# Substitutions in a minibinder against the methyltransferase RsmD

The starting design is a 63-residue minibinder whose two helices lie against RsmD, a 16S rRNA (guanine(966)-N(2))-methyltransferase from Savagea. All structures and binding outcomes described here are computed, not measured.

Target sequence: MRIIAGTCRGMKLQTLQGETTRPTSDKVKESLFNRIGPYFDGGIVVDLFGGSGALALEALSRGAEHAYIFESDRRALTTIRQNVEKTKMSSRVTIVPSRAEKSIAYLQQREVCIDYLFLDPPYEKTEYYALIAQFVEMEIMCHNAIIVCEHMSSYTLPEHYGTFQRSSEKKYGASTISIYTE

Starting binder: DFRRRILDAFSAIISRLRREVKREARRSGGRISRRMRRLLRAIRILNRARFDVVDIFEELDDQ

Predicted structure:
Amino acid sequence: MRIIAGTCRGMKLQTLQGETTRPTSDKVKESLFNRIGPYFDGGIVVDLFGGSGALALEALSRGAEHAYIFESDRRALTTIRQNVEKTKMSSRVTIVPSRAEKSIAYLQQREVCIDYLFLDPPYEKTEYYALIAQFVEMEIMCHNAIIVCEHMSSYTLPEHYGTFQRSSEKKYGASTISIYTE
Amino acid sequence: DFRRRILDAFSAIISRLRREVKREARRSGGRISRRMRRLLRAIRILNRARFDVVDIFEELDDQ
Repeated sequence: MRIIAGTCRGMKLQTLQGETTRPTSDKVKESLFNRIGPYFDGGIVVDLFGGSGALALEALSRGAEHAYIFESDRRALTTIRQNVEKTKMSSRVTIVPSRAEKSIAYLQQREVCIDYLFLDPPYEKTEYYALIAQFVEMEIMCHNAIIVCEHMSSYTLPEHYGTFQRSSEKKYGASTISIYTE
Repeated sequence: DFRRRILDAFSAIISRLRREVKREARRSGGRISRRMRRLLRAIRILNRARFDVVDIFEELDDQ
């Protein structure tokens, strides 16, 4: 796994061993960021299920301003910290060692509005997709924010969350990336 | 390559409009003005077009 474009282009990222069956390949990242970028002029990124930090770090490399990465797994947190240090992004990343359920309260306390929300929960935890509705209802999303959700292709997400509609749906085998915009 | 140039152009136009929306939001104290609504509509149209254009480019690669 590597940074595809931007200031950290070509930099290799540490991955969690034994979990690389997910379709977060370099090709999938490129396809995603072509749709939501390919470059950003600032903006706040929130990644609710950080993993290795790859999506957040890619967005920062492409010009996002700051990223909040939520992750509760100790090994994943170690990997994220290593990748943040390797990319020299420590001043542009806030690693929050908390479950995604606590993210809204955390961000509201800081008066954060989100430009890019990434949500990739464990597939069996479909209750986490309800967080999308909460983020929209709690008015924490900036105007014209983009919500990116990875889910099993067999799992159907709603066409709308409040004022956000599904604007793109791209299948990558067993996984699908759905993009919601206003 | 020309595909990259086209996607870069989408990004630049959308970024310009997003900056204008943020400027309008500051000027209106957070209220959504008529001008702001029109700018947000323009961004929505461009995002949809970008999604479609990327799909087309990827179909060309599959040939």

The binder's first helix runs along the target loop containing P38, Y39 and D41, and reaches D115 and N144. Its second helix begins beside target H143 and N144, crosses the strand carrying S167 and S168, and ends against the target helix bearing S31, N34 and R35. Each candidate is built on the current lead, initially this design, and compared with it.

## D8E

Binder D8, in the first helix, only grazes target P38 and Y39. D8E is predicted to enhance affinity, and this candidate becomes the current lead. The glutamate packs against Y39, probably because its extra methylene adds reach while keeping the charge.

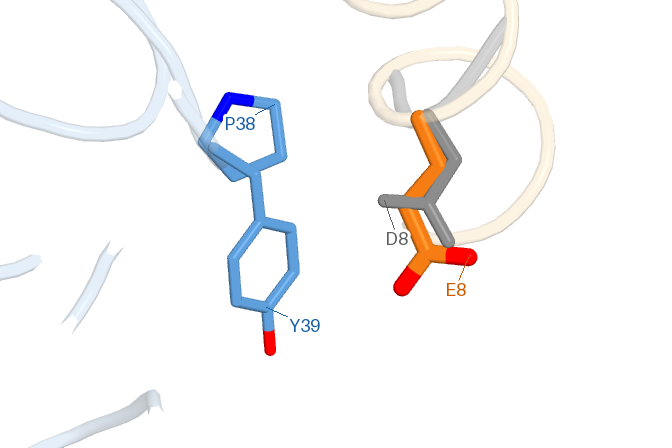
D8E beside target P38 and Y39, with the old side chain gray, the new one orange and target residues blue. Dashes in these pictures mark polar contacts in a single prediction; some don't hold up in repeat predictions, and the text doesn't count them.

## V54Y

Binder V54, in the second helix, rests on target N34 and R35. In the prediction, V54Y weakens binding sharply, so it is discarded. No reliable bound arrangement emerges. A plausible reading is that a tyrosine ring cannot fit where the compact valine meets the target helix.

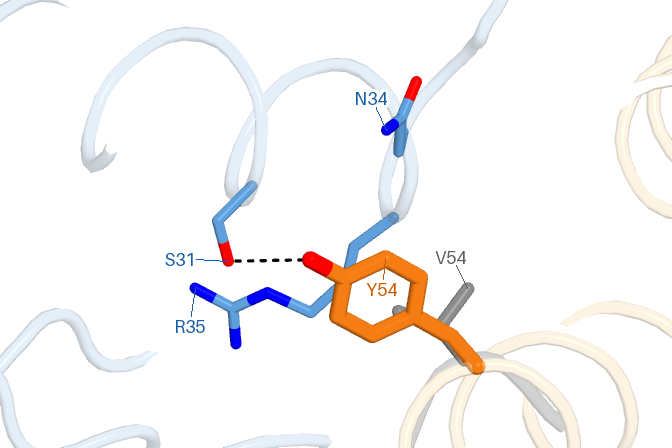
V54Y with target S31, N34 and R35.

## R4F and E58A

Binder R4 has no lasting target contact, whereas E58, late in the second helix, hydrogen-bonds to target S31 and forms salt bridges with R35 and K170. Should the binder carry R4F and E58A, its predicted affinity falls, and the current lead stands. F4 packs on target P38 and Y39, but A58 engages nothing consistently. The lost polar contacts likely outweigh the new packing, though the pair cannot be separated.

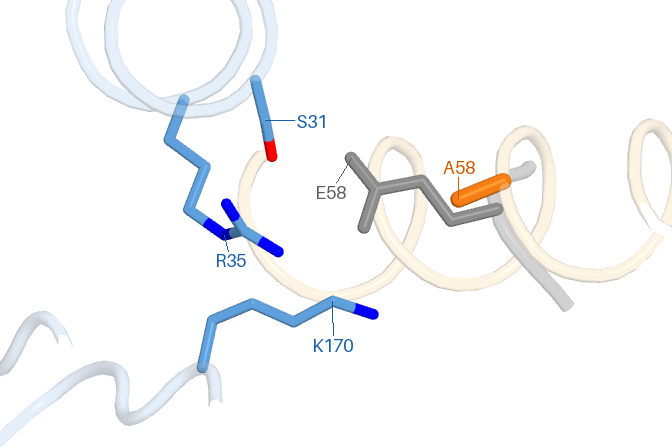
E58A with target S31, R35 and K170.

## R50W

Binder R50, in the second helix, hydrogen-bonds to the backbone of target R35 and G37 and packs on R35 and I36. R50W is predicted to reduce affinity greatly and is dropped. Tryptophan still lies against R35, but bonds to the N34 backbone instead. Elsewhere, binder R18 loses its salt bridge to target D115, while binder S11 and D55 gain contacts. The rigid indole probably cannot replace arginine's flexible reach and multiple hydrogen-bond donors.

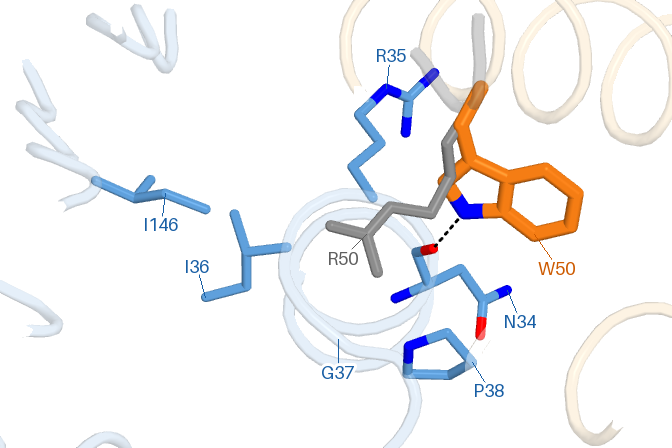
R50W with target N34, R35, I36, G37, P38 and I146.

## L7M and V54S

Binder L7 lies on target N34 and P38, and V54 on N34 and R35. Together, L7M and V54S weaken modelled binding severely, and neither is kept. The complex has no dependable pose. Small, polar serine may give up valine's packing, but the methionine could also contribute.

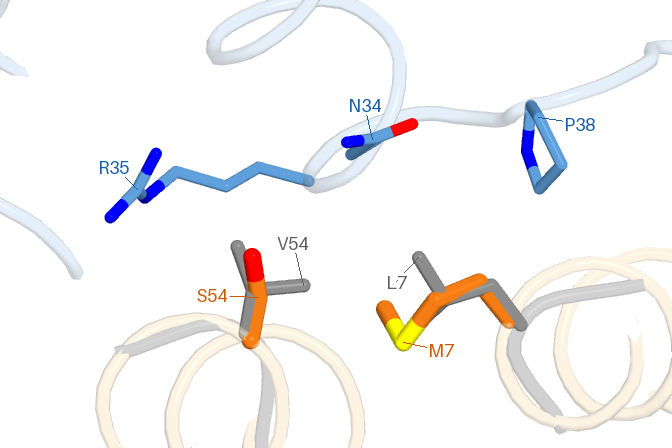
V54S and L7M, laid onto the earlier design's pose, with target N34, R35 and P38.

## E58R

Binder E58 bonds to target S31, R35 and K170. With E58R alone, expected affinity falls steeply, and the current lead is unchanged. No convincing placement is found. The reversal would put a positive charge beside two positive target side chains, presumably turning attraction into repulsion.

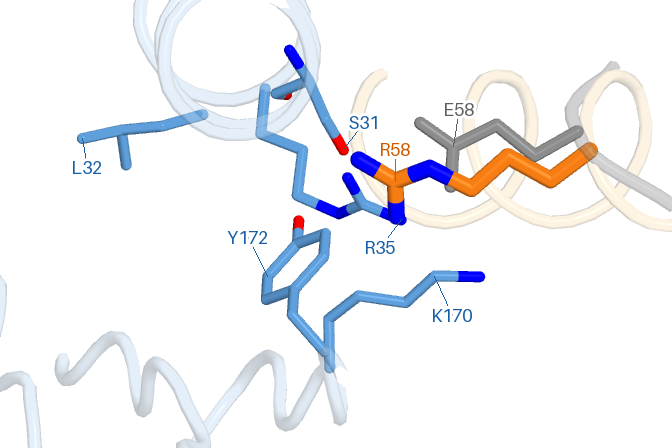
E58R, laid onto the earlier design's pose, with target S31, L32, R35, K170 and Y172.

## R19K, M36Y and R50I

Binder R19 pairs with target D41, M36 leans on H143, and R50 holds the backbone of R35 and G37. The combination of R19K, M36Y and R50I is predicted to reduce affinity and is set aside. K19 keeps the salt bridge and Y36 adds a hydrogen bond to H143, but I50 merely brushes N34 and R35. Other contacts shift both ways. Isoleucine's inability to donate side-chain hydrogen bonds is the likeliest cost, consistent with R50W, though it is not isolated here.

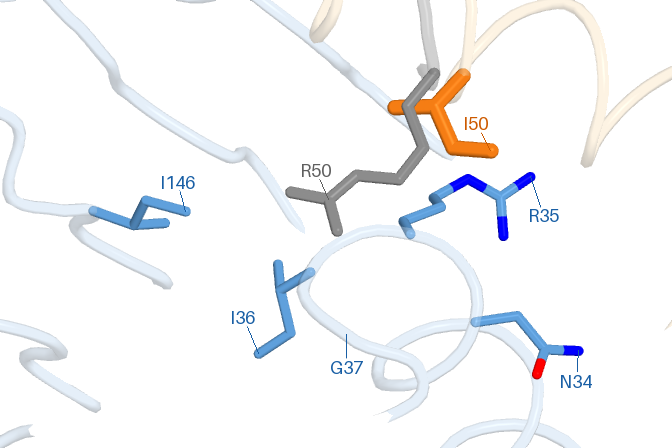
R50I with target N34, R35, I36, G37 and I146.

## R44L and E58V

Binder R44, midway along the second helix, packs on target E182, while E58 ties into S31, R35 and K170. R44L with E58V weakens computed binding considerably and is not adopted. L44 retains the packing, whereas V58 scarcely reaches K170. The missing carboxylate is again suspect, although removing a positive charge near E182 may also matter.

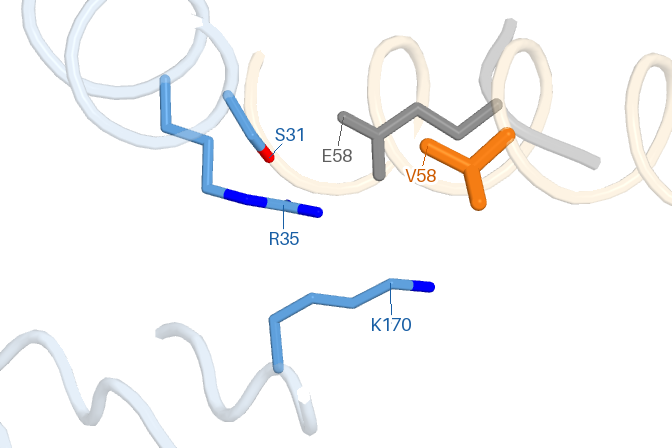
E58V with target S31, R35 and K170.

## L40I and I43T

Binder L40 and I43, a turn apart in the second helix, both sit against target N144. Should the binder carry L40I and I43T, its predicted affinity rises, making this the current lead. I40 packs on H143 and gains a backbone hydrogen bond with N144, and T43 stays against N144. Binder K22 also picks up a salt bridge to target D115. The new shapes may seat the helix better on this polar loop, but neither substitution can claim the gain alone.

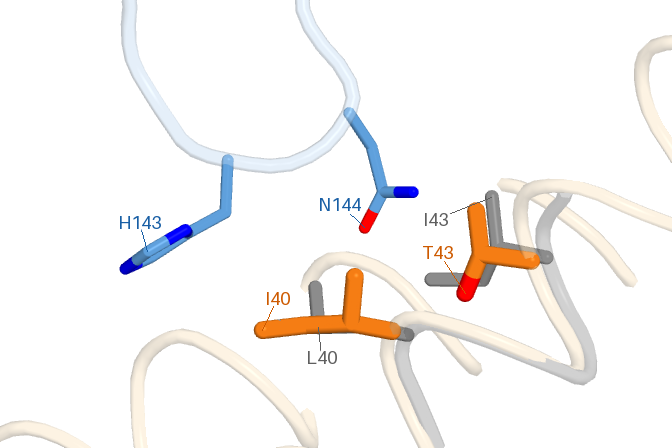
L40I and I43T with target H143 and N144.

## S11A, S15N and M36L

Binder S11 hydrogen-bonds to the backbone of target Y39, S15 skims Y39, F40 and D41, and M36 packs on H143. S11A, S15N and M36L together are predicted to enhance affinity, and all enter the current lead. A11 makes only glancing contact, but N15 takes over bonding to the Y39 backbone and packs on F40 and D41. L36 stays on H143, while binder R44 loses a hydrogen bond to the target E182 backbone. Asparagine's longer reach plausibly helps, though the credit belongs to the set.

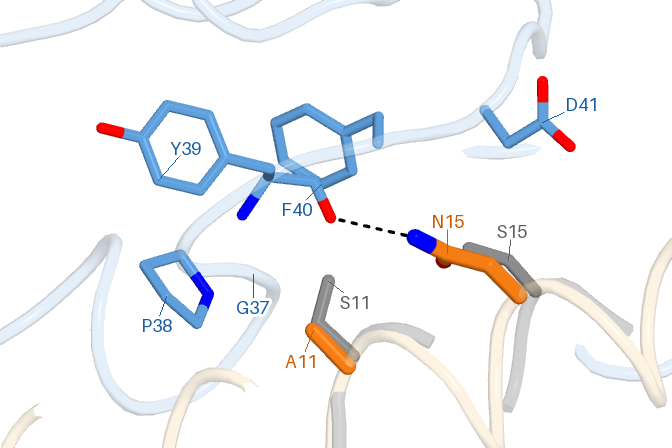
S15N and S11A with target G37, P38, Y39, F40 and D41.

## L7R, A25I and E58D

Binder L7 covers target N34 and P38, A25 in the first helix just reaches H143, and E58 bonds to S31, R35 and K170. L7R, A25I and E58D weaken modelled binding drastically and are abandoned. R7 keeps only N34, I25 remains marginal, and D58 hardly meets K170. Binder V21 and L36 also lose H143, and R50 loses its packing on target R35. Aspartate seems too short despite its charge, although L7R may share the blame.

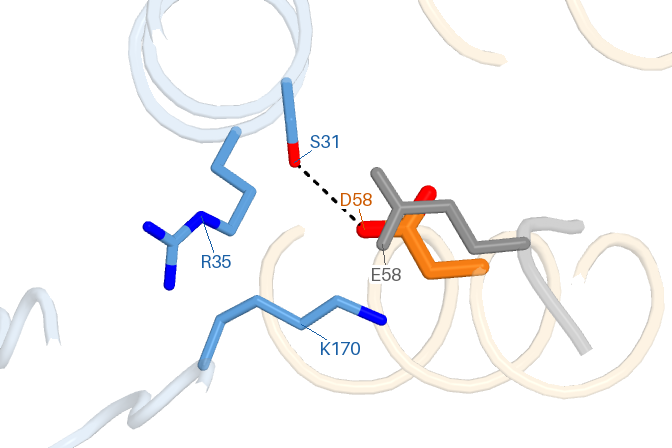
E58D with target S31, R35 and K170.

## A25V

Binder A25 sits at the fringe of target H143. With A25V, expected affinity holds about steady, so the current lead remains. Valine is similarly peripheral, and binder A11 gains packing on target Y39. Position 25 probably lies too far out for this modest enlargement to matter.

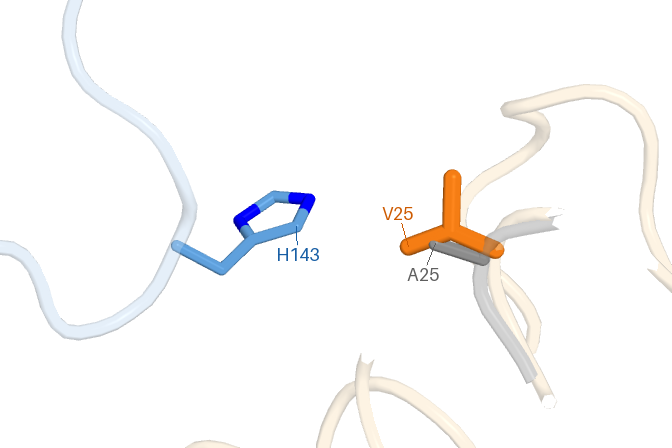
A25V with target H143.

## F51I

Binder F51, in the second helix, spreads over target R35, S167, S168, I179 and T181. F51I is predicted to roughly preserve affinity and is not carried forward. Isoleucine retains only R35 and S167. Binder R50 gains contacts with target I36 and G37, and R48 trades its hydrogen bond to the E182 backbone for packing on S167. These adjustments may compensate for the smaller footprint.

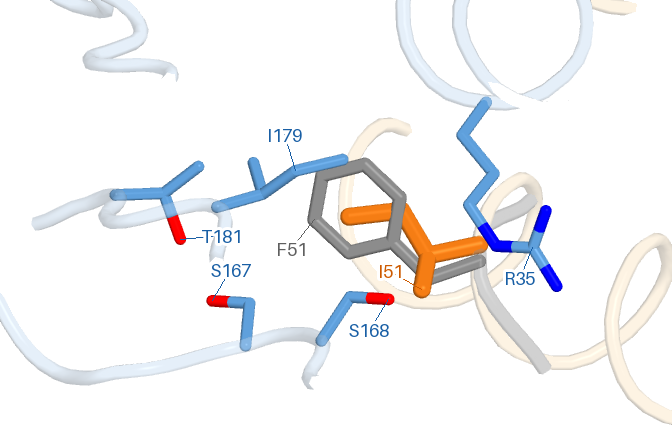
F51I with target R35, S167, S168, I179 and T181.

## E20Q, R48L and F51I

Binder E20 makes no persistent target contact, R48 hydrogen-bonds to target Q165 and the E182 backbone, and F51 spans R35 and the neighboring strands. E20Q, R48L and F51I leave computed binding essentially as it is, and the current lead stays. Q20 remains unengaged, L48 grazes S167 and T181, and I51 packs on S167 and S168. The hydrogen bonds from R48 appear dispensable in this setting.

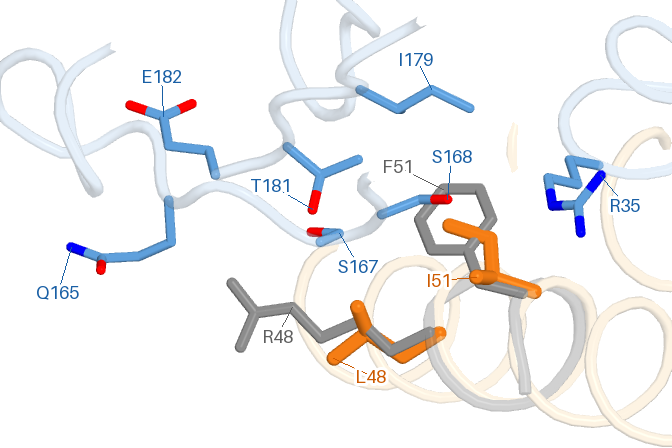
F51I and R48L with target R35, Q165, S167, S168, I179, T181 and E182.

## I6V and F51I

Binder I6, in the first helix, has no stable target partner, while F51 covers the patch around target R35 and S167. Should the binder carry I6V and F51I, its predicted affinity barely moves, and neither is retained. V6 stays clear of the target, and the contacts shift much as with F51I alone, again suggesting that the ring is optional.

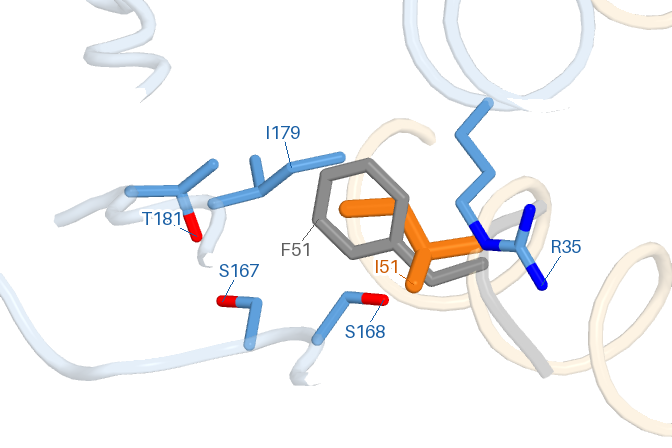
F51I, from the candidate also carrying I6V, with target R35, S167, S168, I179 and T181.

## The final design

The best design carries D8E, S11A, S15N, M36L, L40I and I43T. It is predicted to bind far better than the starting design, with a confidently modelled interface.

Final binder: DFRRRILEAFAAIINRLRREVKREARRSGGRISRRLRRLIRATRILNRARFDVVDIFEELDDQ

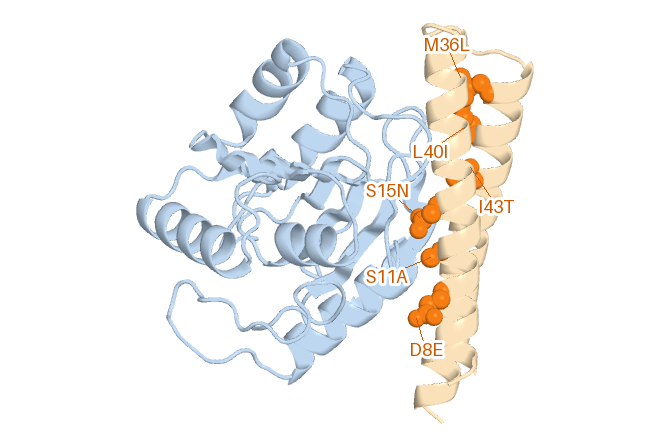
The final complex, with the target pale blue, the binder pale orange and side chains that differ from the start as orange spheres.

## What this target wants

The predictions favor preserving the binder's grip around target R35. Position 58 wants glutamate, with the charge and length to reach target S31, R35 and K170. Position 50 wants arginine to hydrogen-bond to the target backbone, and position 54 a compact hydrophobic residue such as valine. Binder L7 and D55 complete this patch, though neither was changed alone.

Along the target's Y39 loop, the predictions favor binder E8 and N15, the latter alongside A11 and L36. At target H143 and N144, they favor binder I40 with T43. Positive side chains at binder positions 19 and 22 meet target D41 and D115.

Binder position 51 accepts isoleucine, and positions 6, 20, 25 and 48 tolerate some change without predicted gain. Avoid large aromatics at 50 or 54 and a positive charge at 58; every candidate that replaced E58, even with aspartate, is predicted to bind less well.